# Side-chain substitutions in a minibinder against a CheX-like protein

The target, a chemotaxis phosphatase CheX-like protein from Syntrophobacteraceae: MDGNWRKVMKAAISEVLETMYFTDVGFQGEPSEEVFEGWEVSIEMSPVAQGPPTSLTLSFVDGFARELAANMLGVDSENLNDDEVRDAMQELANMVAGSCVVLLGPENWRLGLPSAQKKQGKASHPSSALTMVFEGSFVGQASCRQG

The starting binder, 73 residues long: SEEEELKEQQRRLLAHYAIVRQGRDERIESVMNKEDPSEEDISRIKLLNKFKKRAQEFIMEKYREIQEEIEKL

Structure prediction before any mutation:
Amino acid sequence: MDGNWRKVMKAAISEVLETMYFTDVGFQGEPSEEVFEGWEVSIEMSPVAQGPPTSLTLSFVDGFARELAANMLGVDSENLNDDEVRDAMQELANMVAGSCVVLLGPENWRLGLPSAQKKQGKASHPSSALTMVFEGSFVGQASCRQG
Amino acid sequence: SEEEELKEQQRRLLAHYAIVRQGRDERIESVMNKEDPSEEDISRIKLLNKFKKRAQEFIMEKYREIQEEIEKL
């Protein structure tokens, strides 16, 4: 993962989680090999000029994803079903990727549509992913891949 | 200047909102254009509209906070 993309992703994730989801996460400098059950969300960012798209992938531990969704919707996490969490995760990816595009130059990039899947047993992330921590605990990963 | 930096933050907020609104509106439109939408489709539109409203409220609140900082200069 490019060092510029790492900086852009950190800034975008921090801004979106803080402002829209009222959550402040930290980042670890080393990738995590941790296997977890949760949510994987992805969205493409495409250059306006010809070139390869960049795929942004966010993964969150299920409990953390549900707390984020609850914060956004203004409800208790116990009152959310998986479809609501899925849509909240898709919107989170939309917001994070949108922030990335703005930081990179909104006239130079187009934003695709997000997708989200509930994942069990392992993460499908490159070893160079950003590890997210909340209150001392691993809560997820972020990565991007050109291609 | 400090004022120009704050105004740039406001421009970025508006650009951010515009970009994310397009994707959200496309998802809503795709469901609304279905010939025979299910109850699940209708519930999804209501949820996406709630996200739209919450995002608008948050962006405008941040915009307003920055405006207050500009006015203190």
């Amino acid at each position: 993962m490019d060092g510029n993309w790492r900086k852009v992703m950190k800034a975008a994730i921090s801004e979106v989680l803080e402002t829209m989801y009222f959550t402040d996460v930290g980042f670890q400098g080393e990738p995590s090999e941790e296997v977890f059950e949760g949510w994987e969300v992805s969205i493409e960012m495409s250059p306006v000029a010809q070139g390869p798209p960049t795929s942004l992938t966010l993964s969150f531990v299920d409990g953390f994803a549900r707390e984020l969704a609850a914060n956004m919707l203004g409800v208790d996490s116990e009152n959310l079903n998986d479809d609501e969490v899925r849509d909240a995760m898709q919107e989170l990816a939309n917001m994070v990727a949108g922030s990335c595009v703005v930081l990179l130059g909104p006239e130079n990039w187009r934003l695709g549509l997000p997708s989200a899947q509930k994942k069990q047993g392992k993460a499908s992330h490159p070893s160079s992913a950003l590890t997210m921590v909340f209150e001392g605990s691993f809560v997820g990963q972020a990565s991007c891949r050109q291609g | 200047s400090e004022e120009e930096e704050l105004k740039e933050q406001q421009r970025r907020l508006l650009a951010h909102y515009a970009i994310v609104r397009q994707g959200r509106d496309e998802r809503i439109e795709s469901v609304m254009n279905k010939e025979d939408p299910s109850e699940e489709d209708i519930s999804r539109i209501k949820l996406l509209n709630k996200f739209k409203k919450r995002a608008q409220e948050f962006i405008m609140e941040k915009y307003r906070e920055i405006q207050e900082e500009i006015e203190k200069l």

The site on the target is mostly helical. It combines nonpolar residues, including M20, M72, L73, M95 and V102, with the acidic D87 and E91. The binder approaches it with two helices: helix 1 supplies the starting contacts from positions 12 to 27, and helix 2 those from 44 to 62.

All structures and binding outcomes here come from computation, and none has been measured. Each candidate is compared with the template, the best design up to that point. Substitutions are always in the binder.

## 1. Position 44

Relative to the template, R to K at position 44 makes the predicted interaction neither stronger nor weaker. R44, on helix 2, forms a salt bridge with target D87 and a hydrogen bond with target Q90. Lysine keeps only the salt bridge, while binder R27 picks up a hydrogen bond to Q90. Either positive side chain appears to serve, and the template stands.

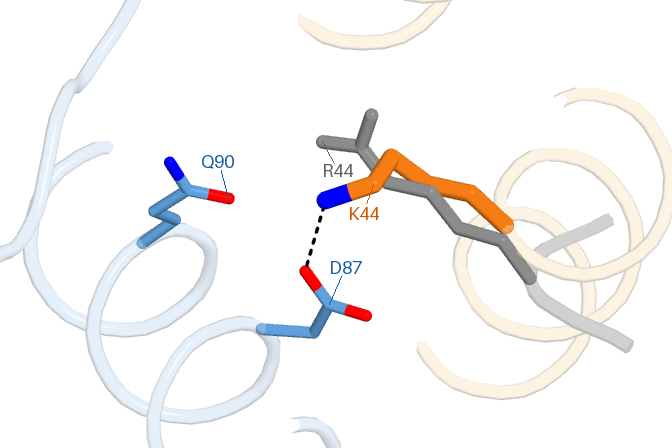
R to K at position 44 beside target D87 and Q90, with the old side chain gray, the new one orange and target residues blue. These views use one predicted model apiece and draw its polar contacts as dashes; the text follows the consensus of the predictions, so the two can differ.

## 2. Position 12

With R to K at position 12, the binder is expected to be an essentially unchanged partner. Both residues rest against target V102. Each has a hydrocarbon stem, which may be all this nonpolar contact requires. R12 stays.

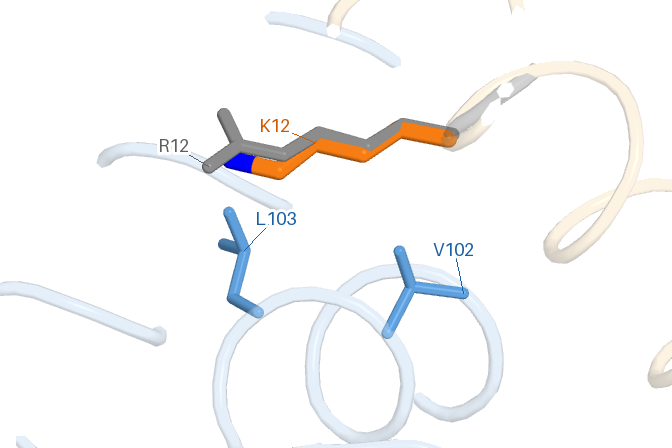
R to K at position 12, near target V102 and L103.

## 3. Position 20

For predicted binding, V to T at position 20 is highly beneficial. Both residues lie against target N94 and M95 and make a backbone hydrogen bond with N94. Threonine replaces a methyl group with a hydroxyl, which may suit the polar asparagine, but the nearly unchanged contacts do not explain so large a gain. Binder A15 also comes to touch target P106. This candidate becomes the template.

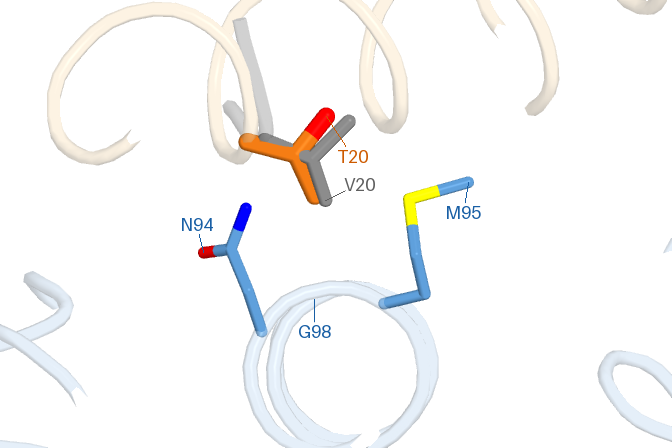
V to T at position 20, with target N94, M95 and G98.

## 4. Position 19

The predicted effect of I to W at position 19 is that binding gets much weaker. Isoleucine on helix 1 fits against target P106 and L111. With tryptophan, no reliable bound arrangement emerges, so its contacts cannot be described. The large ring plausibly lacks room, and I19 is retained.

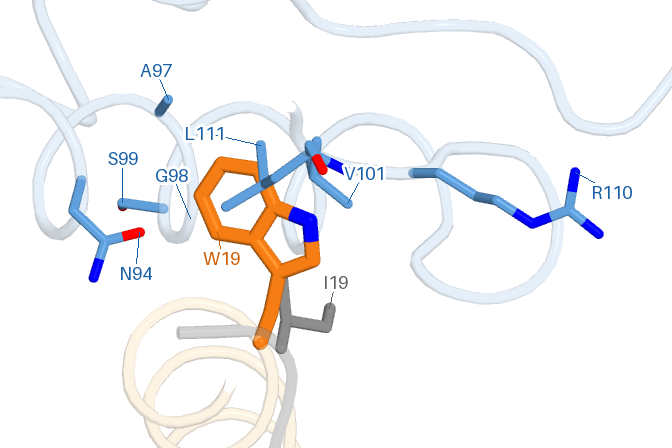
I to W at position 19, with the candidate laid onto the earlier design's pose near target G98, V101 and L111.

## 5. Position 44

Set against the template, the candidate with R to Y at position 44 has inferior computed binding. Tyrosine still touches target D87 but cannot form arginine's salt bridge. Since lysine was tolerated, positive charge seems to be the useful property. R44 stays.

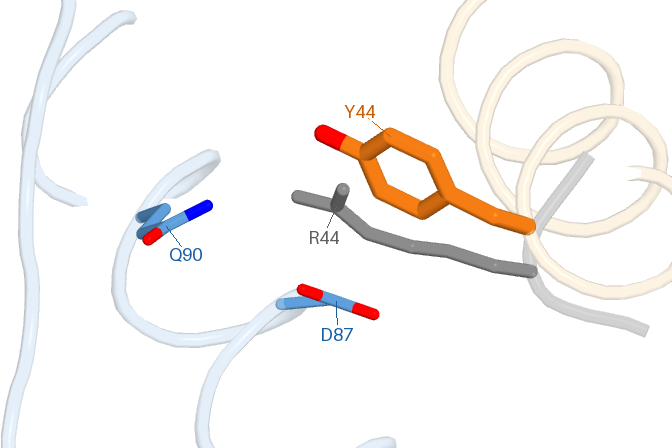
R to Y at position 44, beside target D87 and Q90.

## 6. Position 27

Placed in the template, R to Q at position 27 leaves modelled binding about where it was. Arginine pairs with target E91 and leans on the loop residue P114, whereas glutamine only grazes target Q90 and P114. This salt bridge appears dispensable, perhaps because binder R24 also pairs with E91. The template is unchanged.

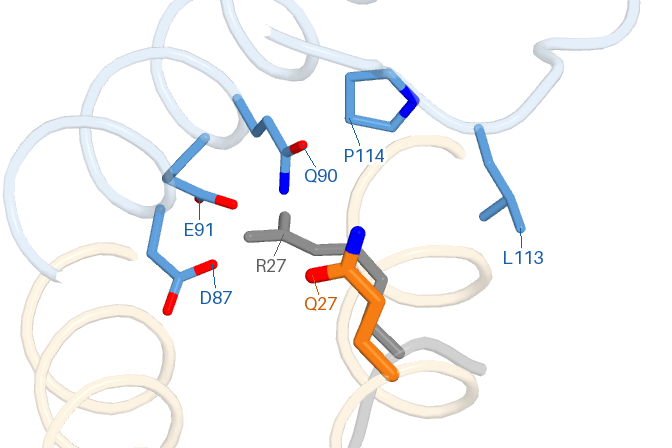
R to Q at position 27, with target Q90, E91 and P114.

## 7. Position 15

A to G at position 15 makes the predicted interaction weaker. Alanine's methyl group meets target P106, while glycine merely brushes target V102. Glycine also tends to destabilize helices, so lost packing and a more flexible helix 1 may both contribute. A15 is kept.

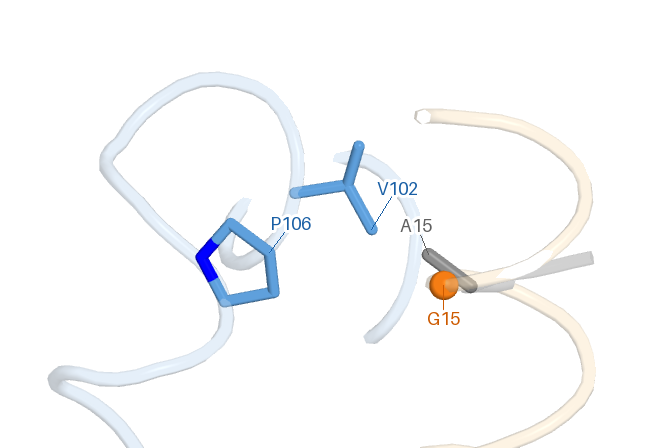
A to G at position 15, near target V102 and P106.

## 8. Position 16

If H to I at position 16 is introduced, the target is expected to find the binder a comparable partner. Histidine hydrogen-bonds to the backbone of target M95 and touches M95, G98 and S99. Isoleucine sits against target S99 and V102 instead. Nonpolar contact can apparently stand in for the hydrogen bond, but the template remains as it is.

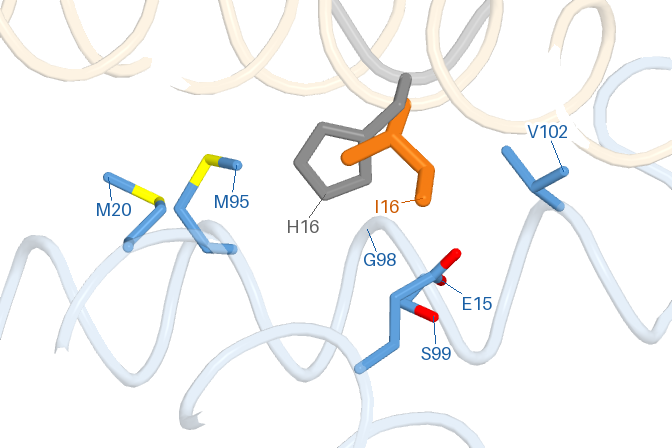
H to I at position 16, with target M95, G98, S99 and V102.

## 9. Position 58

F to S at position 58 is predicted to benefit binding. Phenylalanine on helix 2 contacts target T19 and M20, and serine touches only M20. Meanwhile, binder K62 reaches target T19 and binder H16 gains a hydrogen bond to the backbone of target S99. Removing the ring may let the helices settle more comfortably. S58 is carried forward.

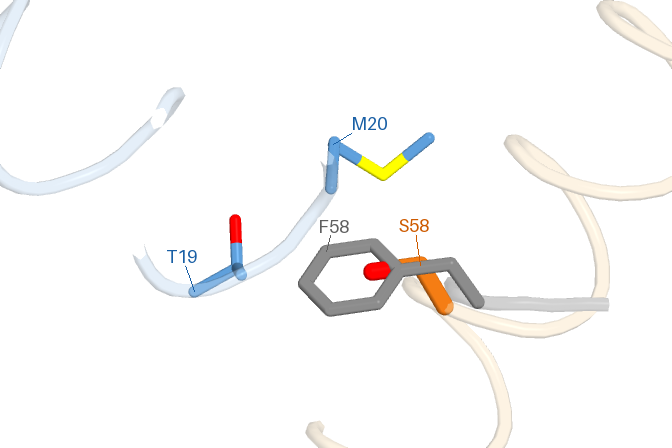
F to S at position 58, beside target T19 and M20.

## 10. Positions 20 and 58

The expected effect of T to V at position 20 together with S to T at position 58 is that predicted binding gets far weaker. Both positions keep their partners: target N94 and M95 for the first, target M20 for the second. Elsewhere, binder A15, H16 and L47 lose contacts. The result agrees with the earlier preference for threonine at 20, although the two substitutions cannot be separated here. Neither is kept.

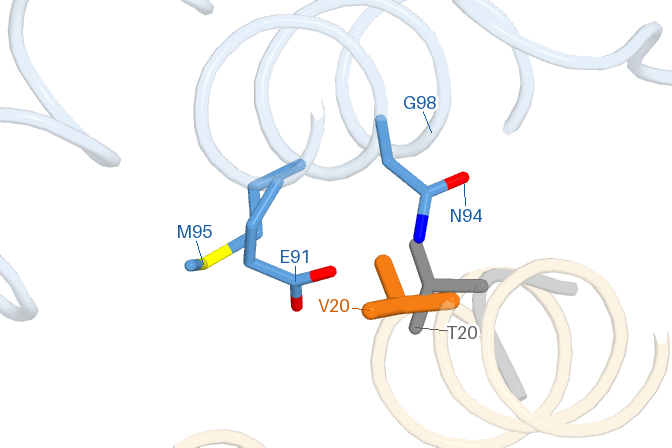
T to V at position 20, with target E91, N94, M95 and G98.

## 11. Positions 44 and 51

A candidate combining R to I at position 44 with F to Y at position 51 shows inferior predicted binding. Isoleucine gives up the salt bridge and scarcely reaches target D87. Tyrosine preserves phenylalanine's contacts with target M72, L73 and E91, and hydrogen-bonds to D87 and the backbone of A88. The lost charge is a plausible cause, given candidate 5, but tyrosine's own effect is unknown. Both are set aside.

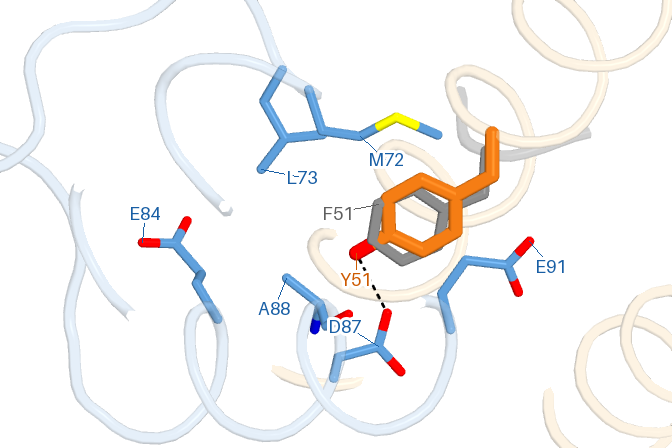
F to Y at position 51, among target M72, L73, D87, A88 and E91.

## 12. Position 54

R to F at position 54 shifts computed binding favorably. Arginine touches target M72 and hydrogen-bonds to its backbone. Phenylalanine gives up that bond but nestles among target M20, Y21, M72 and M95. Methionines are flexible and pack well around aromatic rings, which probably outweighs the hydrogen bonds lost here and at binder H16 and K50. F54 joins the template.

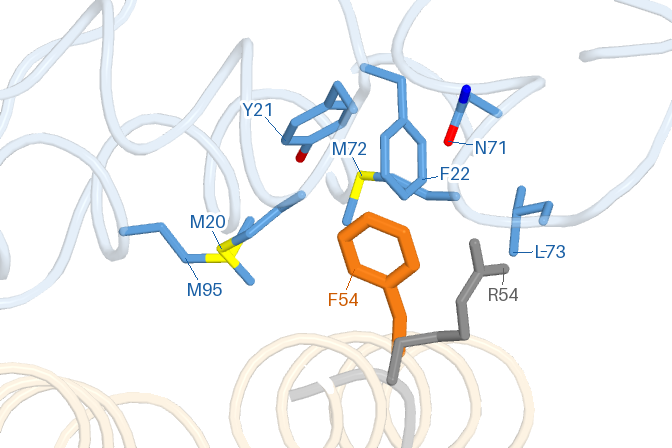
R to F at position 54, among target M20, Y21, M72 and M95.

## 13. Positions 16 and 51

Together, H to F at position 16 and F to L at position 51 make the predicted interaction stronger. Binder F16 loses histidine's hydrogen bond, keeps contact with target M95, G98 and S99, and extends to target V16 and M20. Binder L51 retains target M72, L73, D87 and A88 but no longer touches E91, and binder L48 now meets D87. Better nonpolar fit is a reasonable explanation, though neither substitution can be credited alone. Both are carried forward.

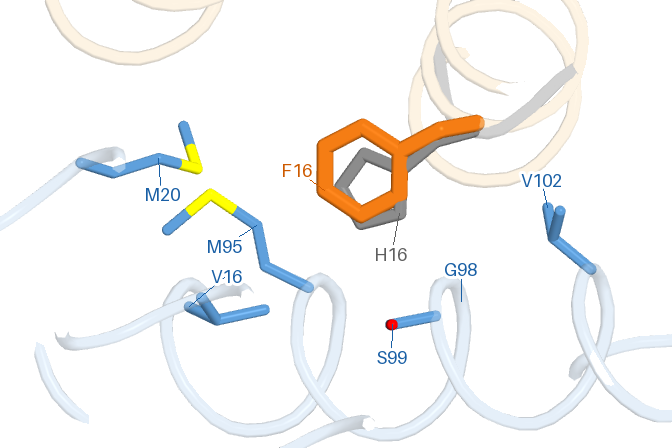
H to F at position 16, with target V16, M20, M95, G98 and S99.

## 14. Position 24

With R to K at position 24, the binder is expected to be a much looser partner. Arginine on helix 1 lies along target E91 and forms a salt bridge with it. Lysine has the same charge yet makes no persistent target contact. Charge alone seems insufficient here, so a substitution tolerated at positions 12 and 44 need not be tolerated elsewhere. R24 stays.

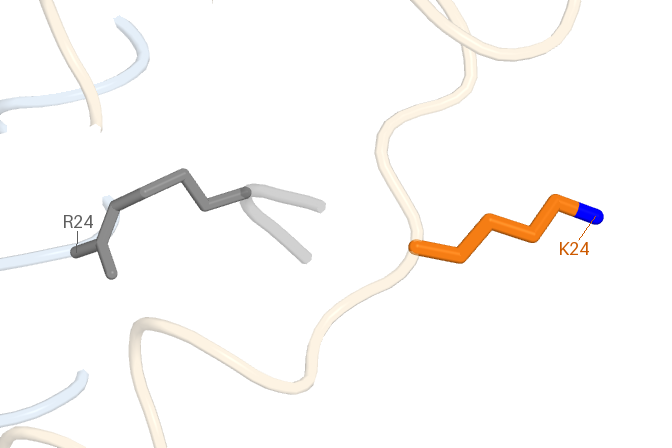
R to K at position 24, with the old binder laid onto the new pose and no target residue close enough to draw.

## 15. Position 51

For modelled binding, L to N at position 51 is harmful. Asparagine hydrogen-bonds to the backbone of target D87 and touches M72 and E91, but loses leucine's contacts with target L73 and A88. The polar amide probably repays too little for that nonpolar packing. L51 is retained.

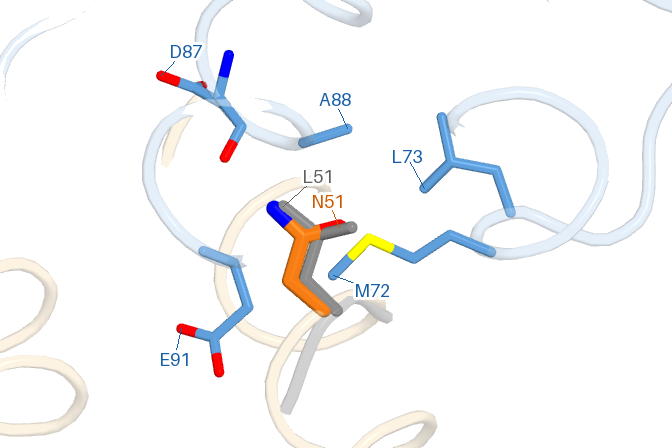
L to N at position 51, with target M72, L73, D87, A88 and E91.

## 16. Position 19

I to V at position 19 is predicted to make binding neither stronger nor weaker. Valine keeps isoleucine's contacts with target V101 and L111 and exchanges P106 for G98. Taken with the tryptophan result, this suggests a space suited to modest branched side chains. The template keeps I19.

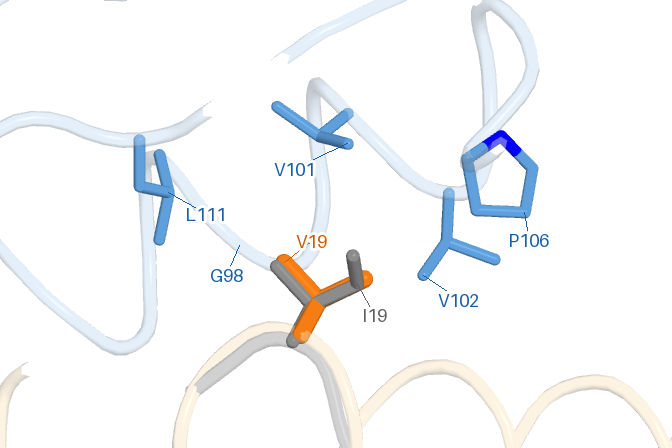
I to V at position 19, with target G98, V101, P106 and L111.

## 17. Position 27

Against the template, the candidate with R to Y at position 27 has far inferior predicted binding. Arginine contacts target Q90 and P114 and pairs with E91. Tyrosine finds no stable partner, and binder E26 loses target L113. Glutamine gave up the salt bridge without penalty in an earlier template, so the rigid ring may be the greater problem. R27 stays.

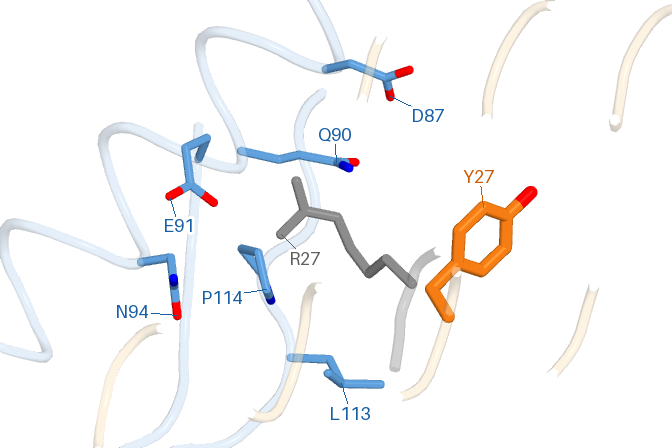
R to Y at position 27, near target Q90, E91, L113 and P114.

## 18. Position 24

R to Q at position 24 leaves computed binding roughly where it was. Glutamine remains against target E91, replacing the salt bridge with a hydrogen bond. Considered alongside lysine, this suggests that sustained contact with E91 matters more than charge. The template is unchanged.

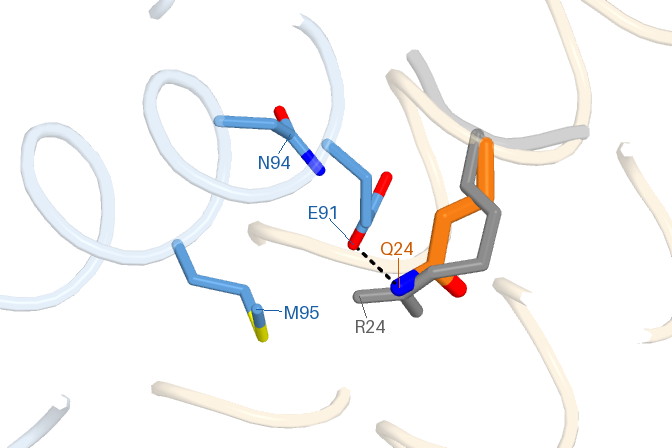
R to Q at position 24, with target E91, N94 and M95.

## The resulting design

The best design overall is candidate 13: SEEEELKEQQRRLLAFYAITRQGRDERIESVMNKEDPSEEDISRIKLLNKLKKFAQESIMEKYREIQEEIEKL

It differs from the start by H to F at position 16, V to T at 20, F to L at 51, R to F at 54 and F to S at 58. Its predicted binding is far better than the starting binder's, and its interface is modelled with confidence.

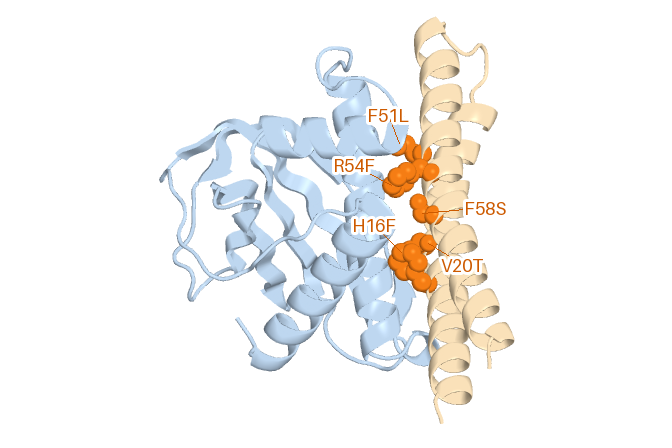
The final complex, with the target pale blue, the binder pale orange and side chains that differ from the start as orange spheres.

## What this target wants from a binder

The predictions favor a nonpolar center. Binder F16 and F54 cover the region around target M20, M72 and M95, while L51 meets target M72, L73 and A88. Position 19 suits isoleucine or valine against target V101 and L111. Smaller residues complete the fit: alanine at 15, serine at 58 and especially threonine at 20, beside target N94.

Along the target's acidic stretch, the predictions favor arginine or lysine at binder position 44 for D87, and arginine or glutamine at 24 for E91. Position 27 also accepts arginine or glutamine.

They disfavor glycine at 15, tryptophan at 19, valine at 20, lysine at 24, tyrosine at 27 or 44, and asparagine at 51.